# Side-chain replacements in a minibinder against a DUF982 domain-containing protein

The target is a DUF982 domain-containing protein from Gammaproteobacteria.

Target sequence: MHLKLMEMLSFTHVTIKSPRTGRVIVVRNVRDALTMLTQYWSRRRGEKHRIACDACRNALDEKLSAEDARAAFVAASLEAGI

Starting binder sequence: QSEEEEEERSQVFRASLVIDKALDKDPTLSSALKAAKAFMKKNGITSPRLKRRILRQAKKDAAEAQ

Predicted starting complex, target first:
């Protein structure tokens, strides 16, 4: 476990809609993005969702930048229509 | 201290997701507070400061749902 997990790997904020209520959710870092992808995501899941999960995990493992993980997360949100 | 602040922010974010799910079913303050309290019990949250932040989030979210 790397010390960067404690910093949560901040990235430029992303605004998405809750898959349940449509309310605005602001995602600020890789850890929170991964939480959304794994524990609070829409049923509209595809390849972009899987790629985003992998990207977030790779960023937490210092194999990918936080901003690259953010890009993958945004792609997954577009796939899900949120 | 910065690490503690980030952990608290993470718990508030996680709580907000649970609260959002509850408001989807019942968009009332009571529903949001119940969900927030259940989250804090399940996750062993005992810090009075963190509890106050989570309850404040529940009130804010419930107001936005109405």
């Amino acid at each position: 476990m790397h010390l960067k997990l404690m910093e949560m790997l901040s990235f430029t904020h992303v605004t998405i809609k809750s898959p349940r209520t449509g309310r605005v959710i602001v995602v600020r870092n890789v850890r929170d993005a991964l939480t959304m992808l794994t524990q609070y995501w829409s049923r509209r899941r595809g390849e972009k969702h899987r790629i985003a999960c992998d990207a977030c995990r790779n960023a937490l493992d210092e194999k990918l930048s936080a901003e690259d993980a953010r890009a993958a997360f945004v792609a997954a949100s577009l796939e899900a229509g949120i | 201290q910065s690490e503690e602040e980030e952990e608290e922010r993470s718990q508030v974010f996680r709580a907000s997701l649970v609260i959002d799910k509850a408001l989807d079913k019942d968009p009332t303050l009571s529903s949001a507070l119940k969900a927030a309290k259940a989250f804090m019990k399940k996750n062993g949250i005992t810090s009075p400061r963190l509890k106050r932040r989570i309850l404040r989030q529940a009130k804010k979210d419930a107001a936005e749902a109405q």

Every structure and binding outcome described here is a computational prediction, not a measurement.

## F13Y and L17G

Making F13Y and L17G in the starting binder, our initial template, is predicted to be severely damaging. Both positions lie on helix 1, where F13 rests against target I25, V27, D32 and M36, and L17 against target M36 and Y40.

The candidate cannot be placed reliably on the target, so its contacts are unknown. Tyrosine adds a hydroxyl near a mostly nonpolar patch, while glycine removes a hydrophobic side chain and tends to loosen a helix. Either could be responsible, and neither is kept.

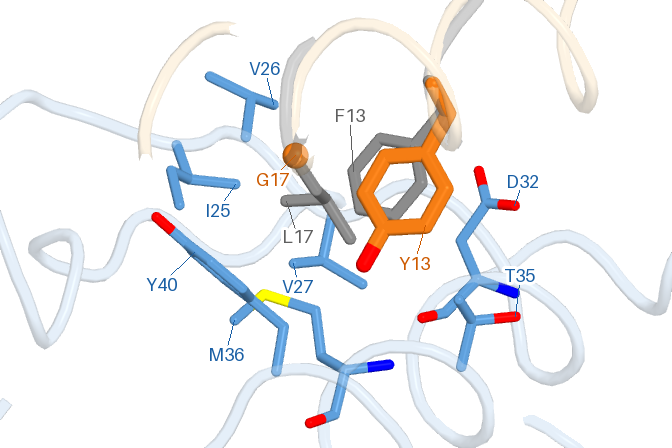
F13Y and L17G laid onto the earlier design's pose, with old side chains in gray, new ones in orange, and target residues including I25, V27, M36 and Y40 in blue. Dashes in these pictures mark polar contacts in a single prediction; some don't hold up in repeat predictions, and the text doesn't count them.

## E6K and R9Q

The helix 1 replacements E6K and R9Q are predicted to be helpful. Binder K6 lies against target M8, as the glutamate does in the template. R9 has no stable partner, but Q9 settles against target R28, and binder S10 gains a hydrogen bond to target R31.

A neutral glutamine probably approaches the target's arginine more easily than another arginine can, although the two replacements are not tested separately. This candidate becomes the template.

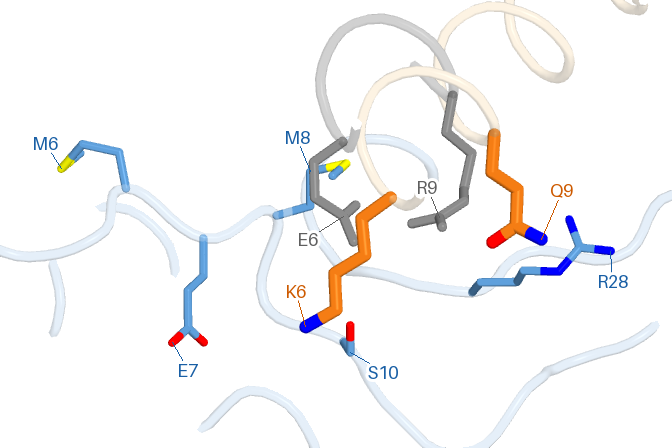
E6K and R9Q, with target residues including M8 and R28.

## E64A and A65V

With E64A and A65V on helix 3, predicted binding is improved. Binder E64 gives up its salt bridge to target R23, which the alanine only grazes. Position 65 goes from brushing target R23 to resting its larger valine against target T21. On helix 1, binder S16 gains hydrogen bonding to target R23, partly through the backbone.

The added packing and hydrogen bonding may outweigh the lost salt bridge, especially since binder D20 and D61 still offer that arginine negative charge. Both replacements are carried forward.

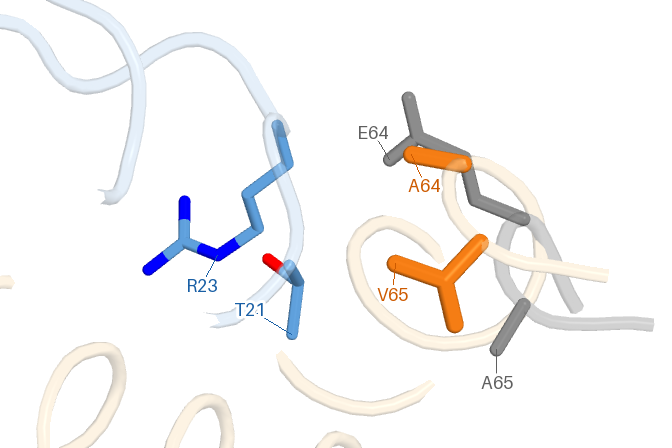
E64A and A65V beside target T21 and R23.

## E4Y and D24I

The calculation strongly disfavors the candidate carrying E4Y and D24I. Binder position 4, early in helix 1, has no lasting contact in either form, and I24 sits against target R20 just as D24 does. Binder V18 gains contact with target Y40, while the backbone hydrogen bond between binder S16 and target R23 disappears.

Isoleucine removes a negative charge beside an arginine, a plausible cost even when the contact survives. The template stays as it is.

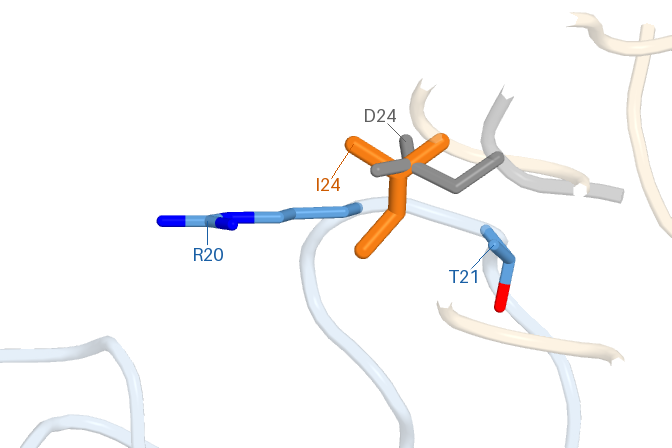
D24I next to target R20 and T21.

## S30E and A62F

S30E on helix 2, together with A62F on helix 3, is predicted to be advantageous. Neither position engages the target consistently before or after, so the contacts do not explain the gain. An effect on the binder's own fold is possible, since glutamate suits helices better than serine and phenylalanine could add packing between them. Both enter the template.

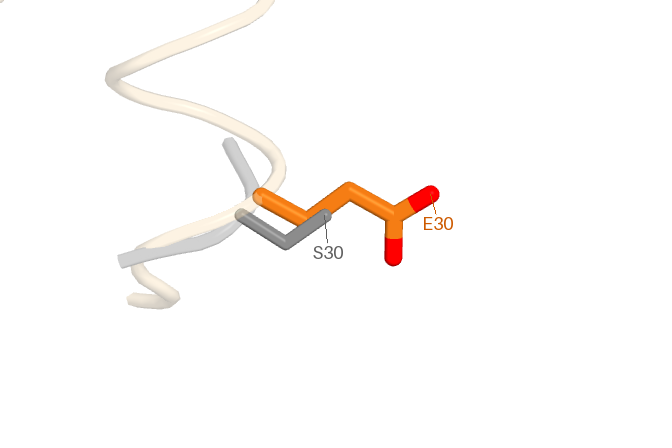
S30E, with no target residue near enough to be drawn.

## K6L and D61E

Predicted binding is sharply reduced by K6L and D61E. On helix 1, L6 only skims target M8, where K6 makes fuller contact, and binder Q9 loses target R28. On helix 3, E61 retains both the packing and the salt bridge that D61 makes with target R23.

The visible losses cluster near binder position 6, which suggests that a more hydrophobic residue is not automatically a better partner for methionine. The longer acid at 61 may also fit less comfortably. The template keeps K6 and D61.

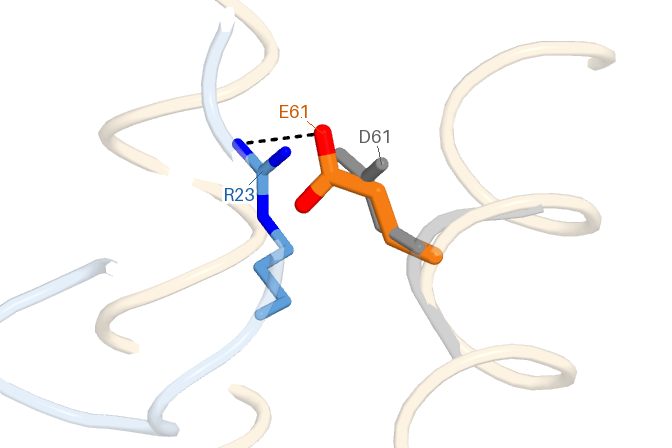
D61E beside target R23.

## Q9N and F13H

Combining Q9N with F13H on helix 1 is predicted to be very harmful. N9 loses the contact with target R28. H13 touches target D32 but gives up the phenylalanine's contacts with target I25, V27 and M36, and binder K6 comes away from target M8.

Asparagine is one methylene shorter than glutamine and may lack the reach. Histidine is aromatic, but its smaller, polar ring is probably a poor match for this hydrophobic surface. Both are dropped.

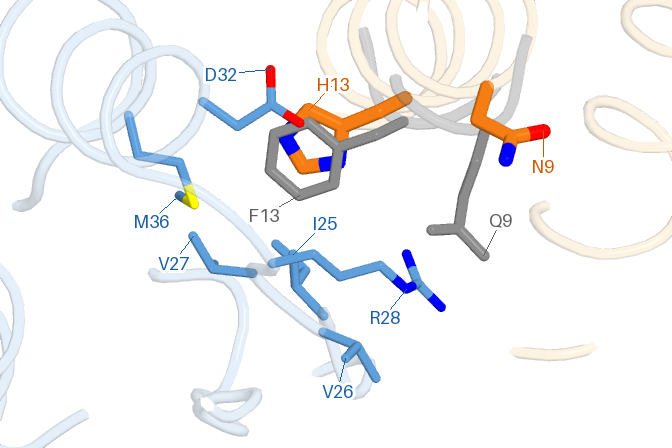
Q9N and F13H, with target residues including I25, V27, R28, D32 and M36.

## D20N and D61S

The candidate with D20N and D61S is heavily disfavored by the calculation. In the template, D20 on helix 1 hydrogen-bonds to target S18 and T21, and both it and D61 on helix 3 form salt bridges with target R23.

No trustworthy bound arrangement emerges for the candidate. Asparagine and serine can make hydrogen bonds but carry no charge, so the likely problem is that target R23 loses its acidic partners. Both aspartates stay.

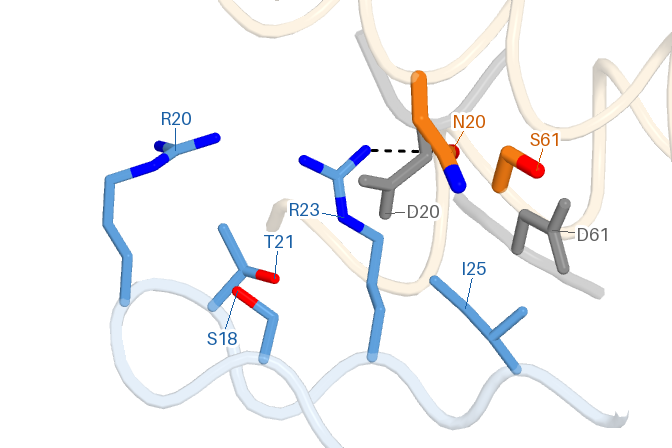
D20N and D61S, with target residues including S18, T21 and R23.

## Q9N and L17F

When Q9N is paired with L17F, predicted binding is greatly reduced. N9 again fails to hold target R28. F17 keeps the leucine's contacts with target M36 and Y40 and adds target I25, yet binder K6 loses target M8 and binder K21 loses target R20.

Losses toward both ends of helix 1 suggest that the bulkier ring may alter how it sits. However, the K6 contact also vanishes in the earlier Q9N candidate, so the ring cannot take all the blame. The template is retained.

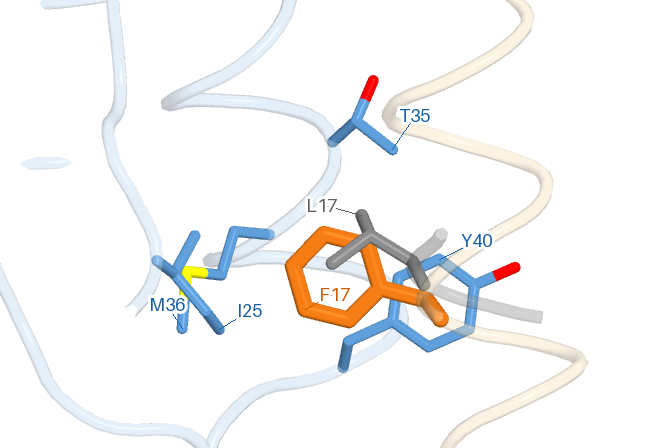
L17F among target I25, T35, M36 and Y40.

## R14F and V18P

R14F and V18P, both within helix 1, are predicted to be highly damaging. R14 has no regular partner, whereas F14 meets target D32 and T35. P18 presses against target Y40, which V18 only brushes, and binder E7 gains contact with target M8.

These added contacts do not account for the result. Proline lacks the backbone amide hydrogen that a helix needs, so distortion of the main binding helix is a reasonable suspicion. Neither replacement is adopted.

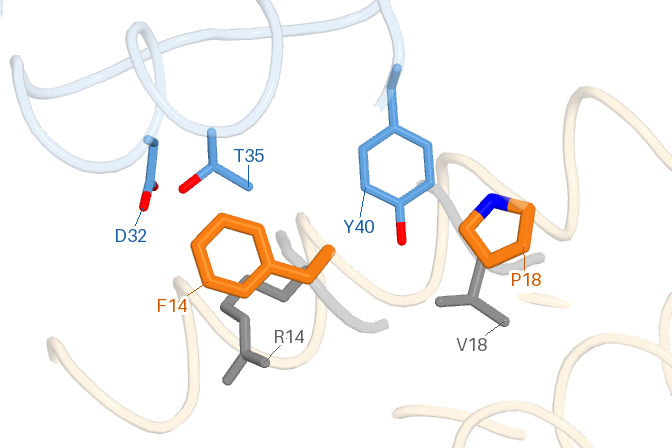
R14F and V18P near target D32, T35 and Y40.

## E7M and L17A

Introducing E7M and L17A into helix 1 reduces predicted binding substantially. Binder E7's salt bridge to target R31 gives way to a glancing contact with target M6, and A17 keeps target Y40 but loses target M36. Binder D20 gains packing with target R23, but binder K6 leaves target M8 and binder S10 no longer hydrogen-bonds to target R31.

Methionine cannot supply the charge, and alanine appears too short to span the leucine's patch, so both may contribute. The candidate is set aside.

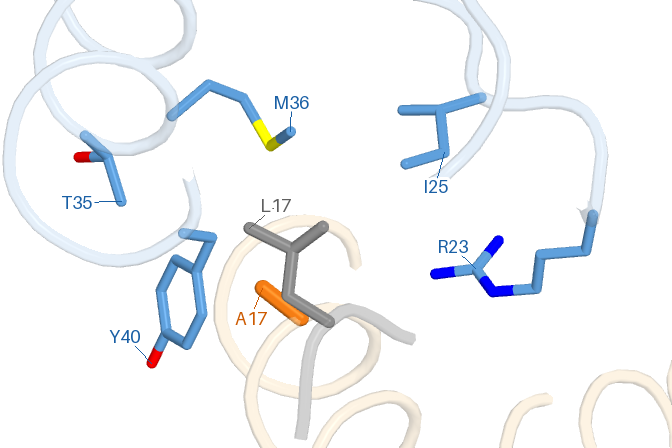
L17A, with target residues including I25, M36 and Y40.

## L17M and L23F

The pair L17M and L23F on helix 1 is predicted to be harmful. M17 keeps target M36 and Y40 and also reaches target I25, while F23 turns a faint contact with target T21 into a fuller one. Binder D24 gains a salt bridge to target R20, but binder K21 now brings its positive charge close to that same arginine.

That repulsion, or the cost of ordering a flexible methionine, might offset the gains, though the contacts give no clear answer. The template keeps both leucines.

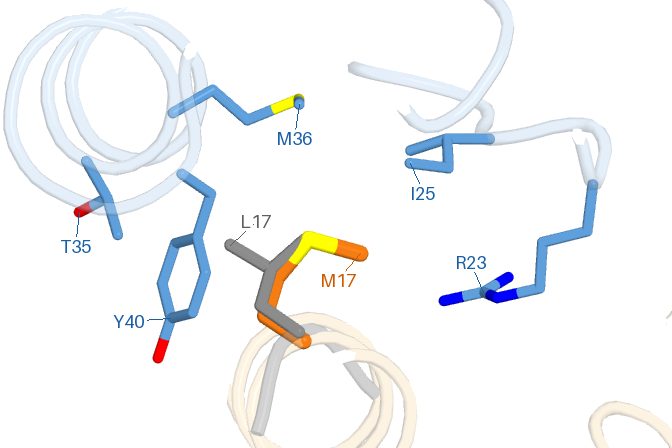
L17M, with target residues including I25, M36 and Y40.

## K6V and L17Y

With K6V and L17Y, the candidate is strongly disfavored by the calculation. In the template, these helix 1 positions cover target M8 and target M36 and Y40, respectively. The candidate's placement is too uncertain to assign new contacts.

Valine is short and less suited to a helix than lysine, and tyrosine may be too bulky or polar for the leucine's site. Neither is carried forward.

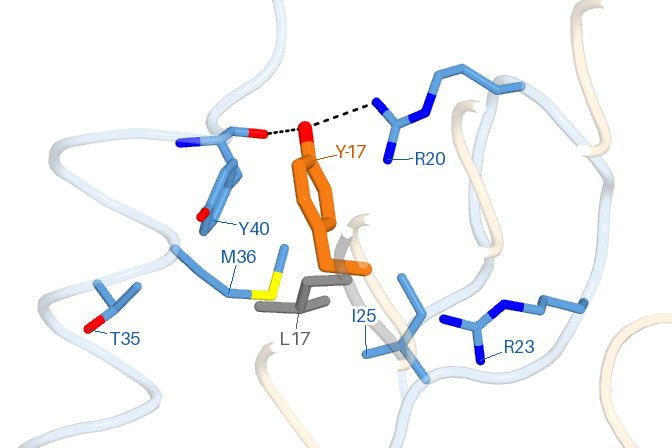
L17Y, with target residues including I25, T35, M36 and Y40.

## V18N and K21A

Predicted binding is improved by V18N and K21A on helix 1. N18 gives up the valine's marginal contact with target Y40. Whereas K21 lies against target R20, A21 nestles against target Y40 and makes a backbone hydrogen bond with it. Binder D20 also recovers the hydrogen bond and packing with that tyrosine seen in the starting design.

Removing a long, positive side chain beside an arginine plausibly lets this part of the helix settle better, although N18 may contribute too. This candidate is the new template.

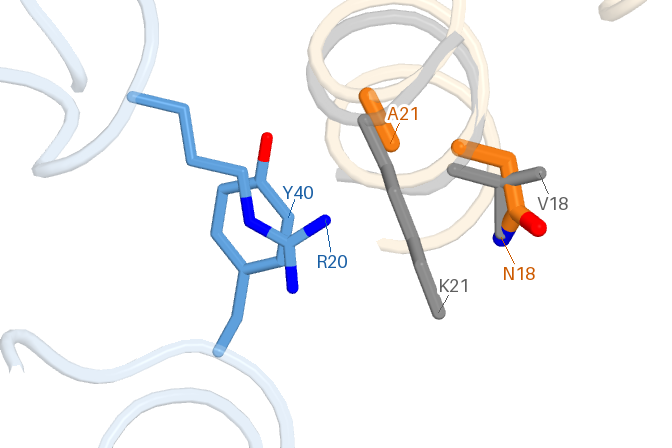
V18N and K21A beside target R20 and Y40.

## E7A and D61S

Together, E7A on helix 1 and D61S on helix 3 are predicted to be very damaging. A7 has nothing to replace the salt bridge to target R31, and S61 offers target R23 a hydrogen bond in place of a salt bridge and packing. The binder shifts on the target, losing hydrogen bonds from its S10 to target R31 and from its D20 to target T21, along with the backbone bond between its S16 and target R23.

The two acids probably help hold the binder in register for these other interactions. Both remain in the template.

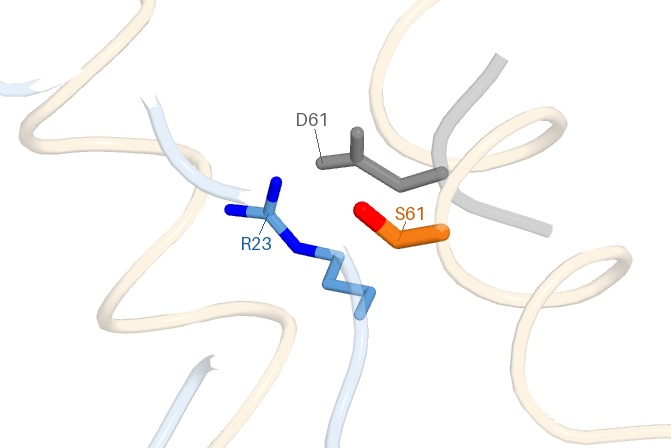
D61S next to target R23.

## E3R and S16K

The helix 1 replacements E3R and S16K leave predicted binding far lower. In the template, E3 has no persistent target contact, while S16 hydrogen-bonds to target R23. The prediction finds no dependable position for the candidate.

Lysine at 16 would put bulk and positive charge beside that arginine, a likely conflict. E3R also makes the binder more positive against an arginine-rich site. The template is unchanged.

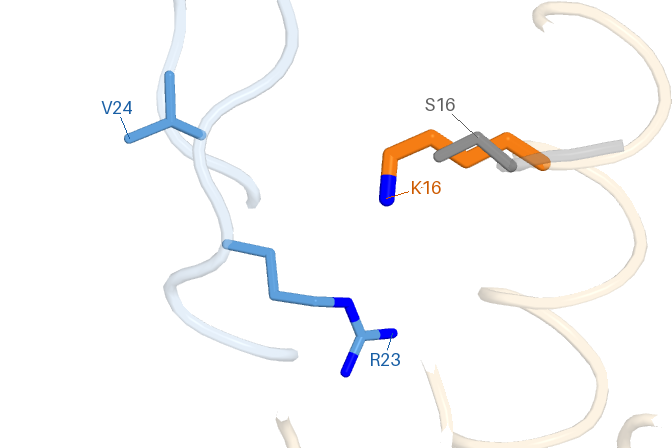
S16K near target R23 and V24.

## S16A and A21I

The calculation disfavors S16A with A21I, both on helix 1. A16 preserves the backbone hydrogen bond with target R23 but loses the one made by the serine hydroxyl. I21 touches target R20 and Y40, without the alanine's backbone hydrogen bond to the tyrosine, and binder V65 loses contact with target R23.

The extra nonpolar bulk seems not to repay the lost hydrogen bonding. The template keeps S16 and A21.

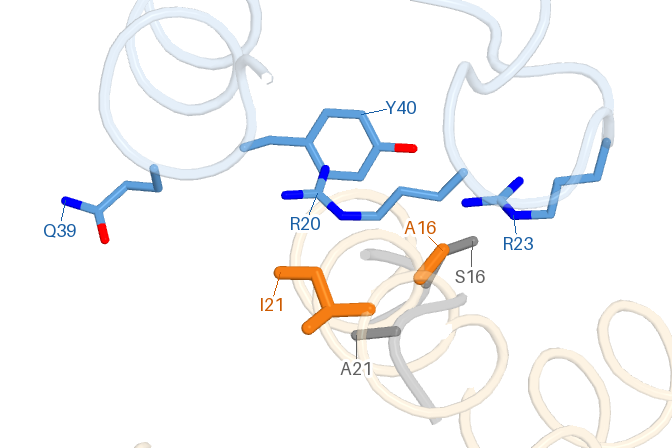
S16A and A21I with target R20, R23, Q39 and Y40.

## The final design and what the target wants

The best design carries E6K, R9Q, V18N, K21A, S30E, A62F, E64A and A65V. Its predicted binding is greatly improved over the start, and its interface is modelled with confidence.

Final binder sequence: QSEEEKEEQSQVFRASLNIDAALDKDPTLESALKAAKAFMKKNGITSPRLKRRILRQAKKDFAAVQ

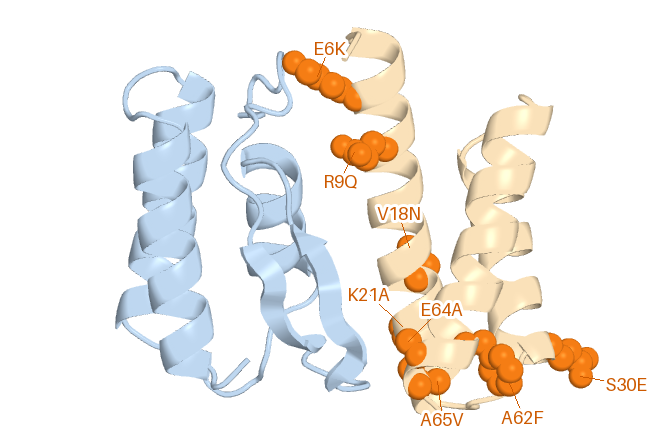
The whole final complex, with the target in pale blue, the binder in pale orange and side chains that differ from the start as orange spheres.

Because replacements are tested in pairs, preferences at single positions are inferences. The predictions favor a hydrophobic center on helix 1, with F13 against target I25, V27 and M36, and L17 against target M36 and Y40. Every candidate that changes L17 fares worse, whether the substitute is smaller, aromatic or more flexible.

Around that center, they favor acids facing the target's arginines: binder E7 at target R31, binder D20 and D61 at target R23, and binder D24 near target R20. The binder's small polar S10 and S16 supply hydrogen bonds, and its longer K6 and Q9 reach target M8 and R28. Compact nonpolar residues suit the edges, with binder A21 against target Y40, and binder A64 and V65 around target R23 and T21.

The predictions argue against neutralizing the acids at binder positions 7, 20, 24 and 61, placing positive or bulky residues at 16 or 21, making the ring at 13 more polar, or putting glycine or proline into helix 1. They favor preserving this arrangement of packing, charge and hydrogen bonds over simply adding contacts.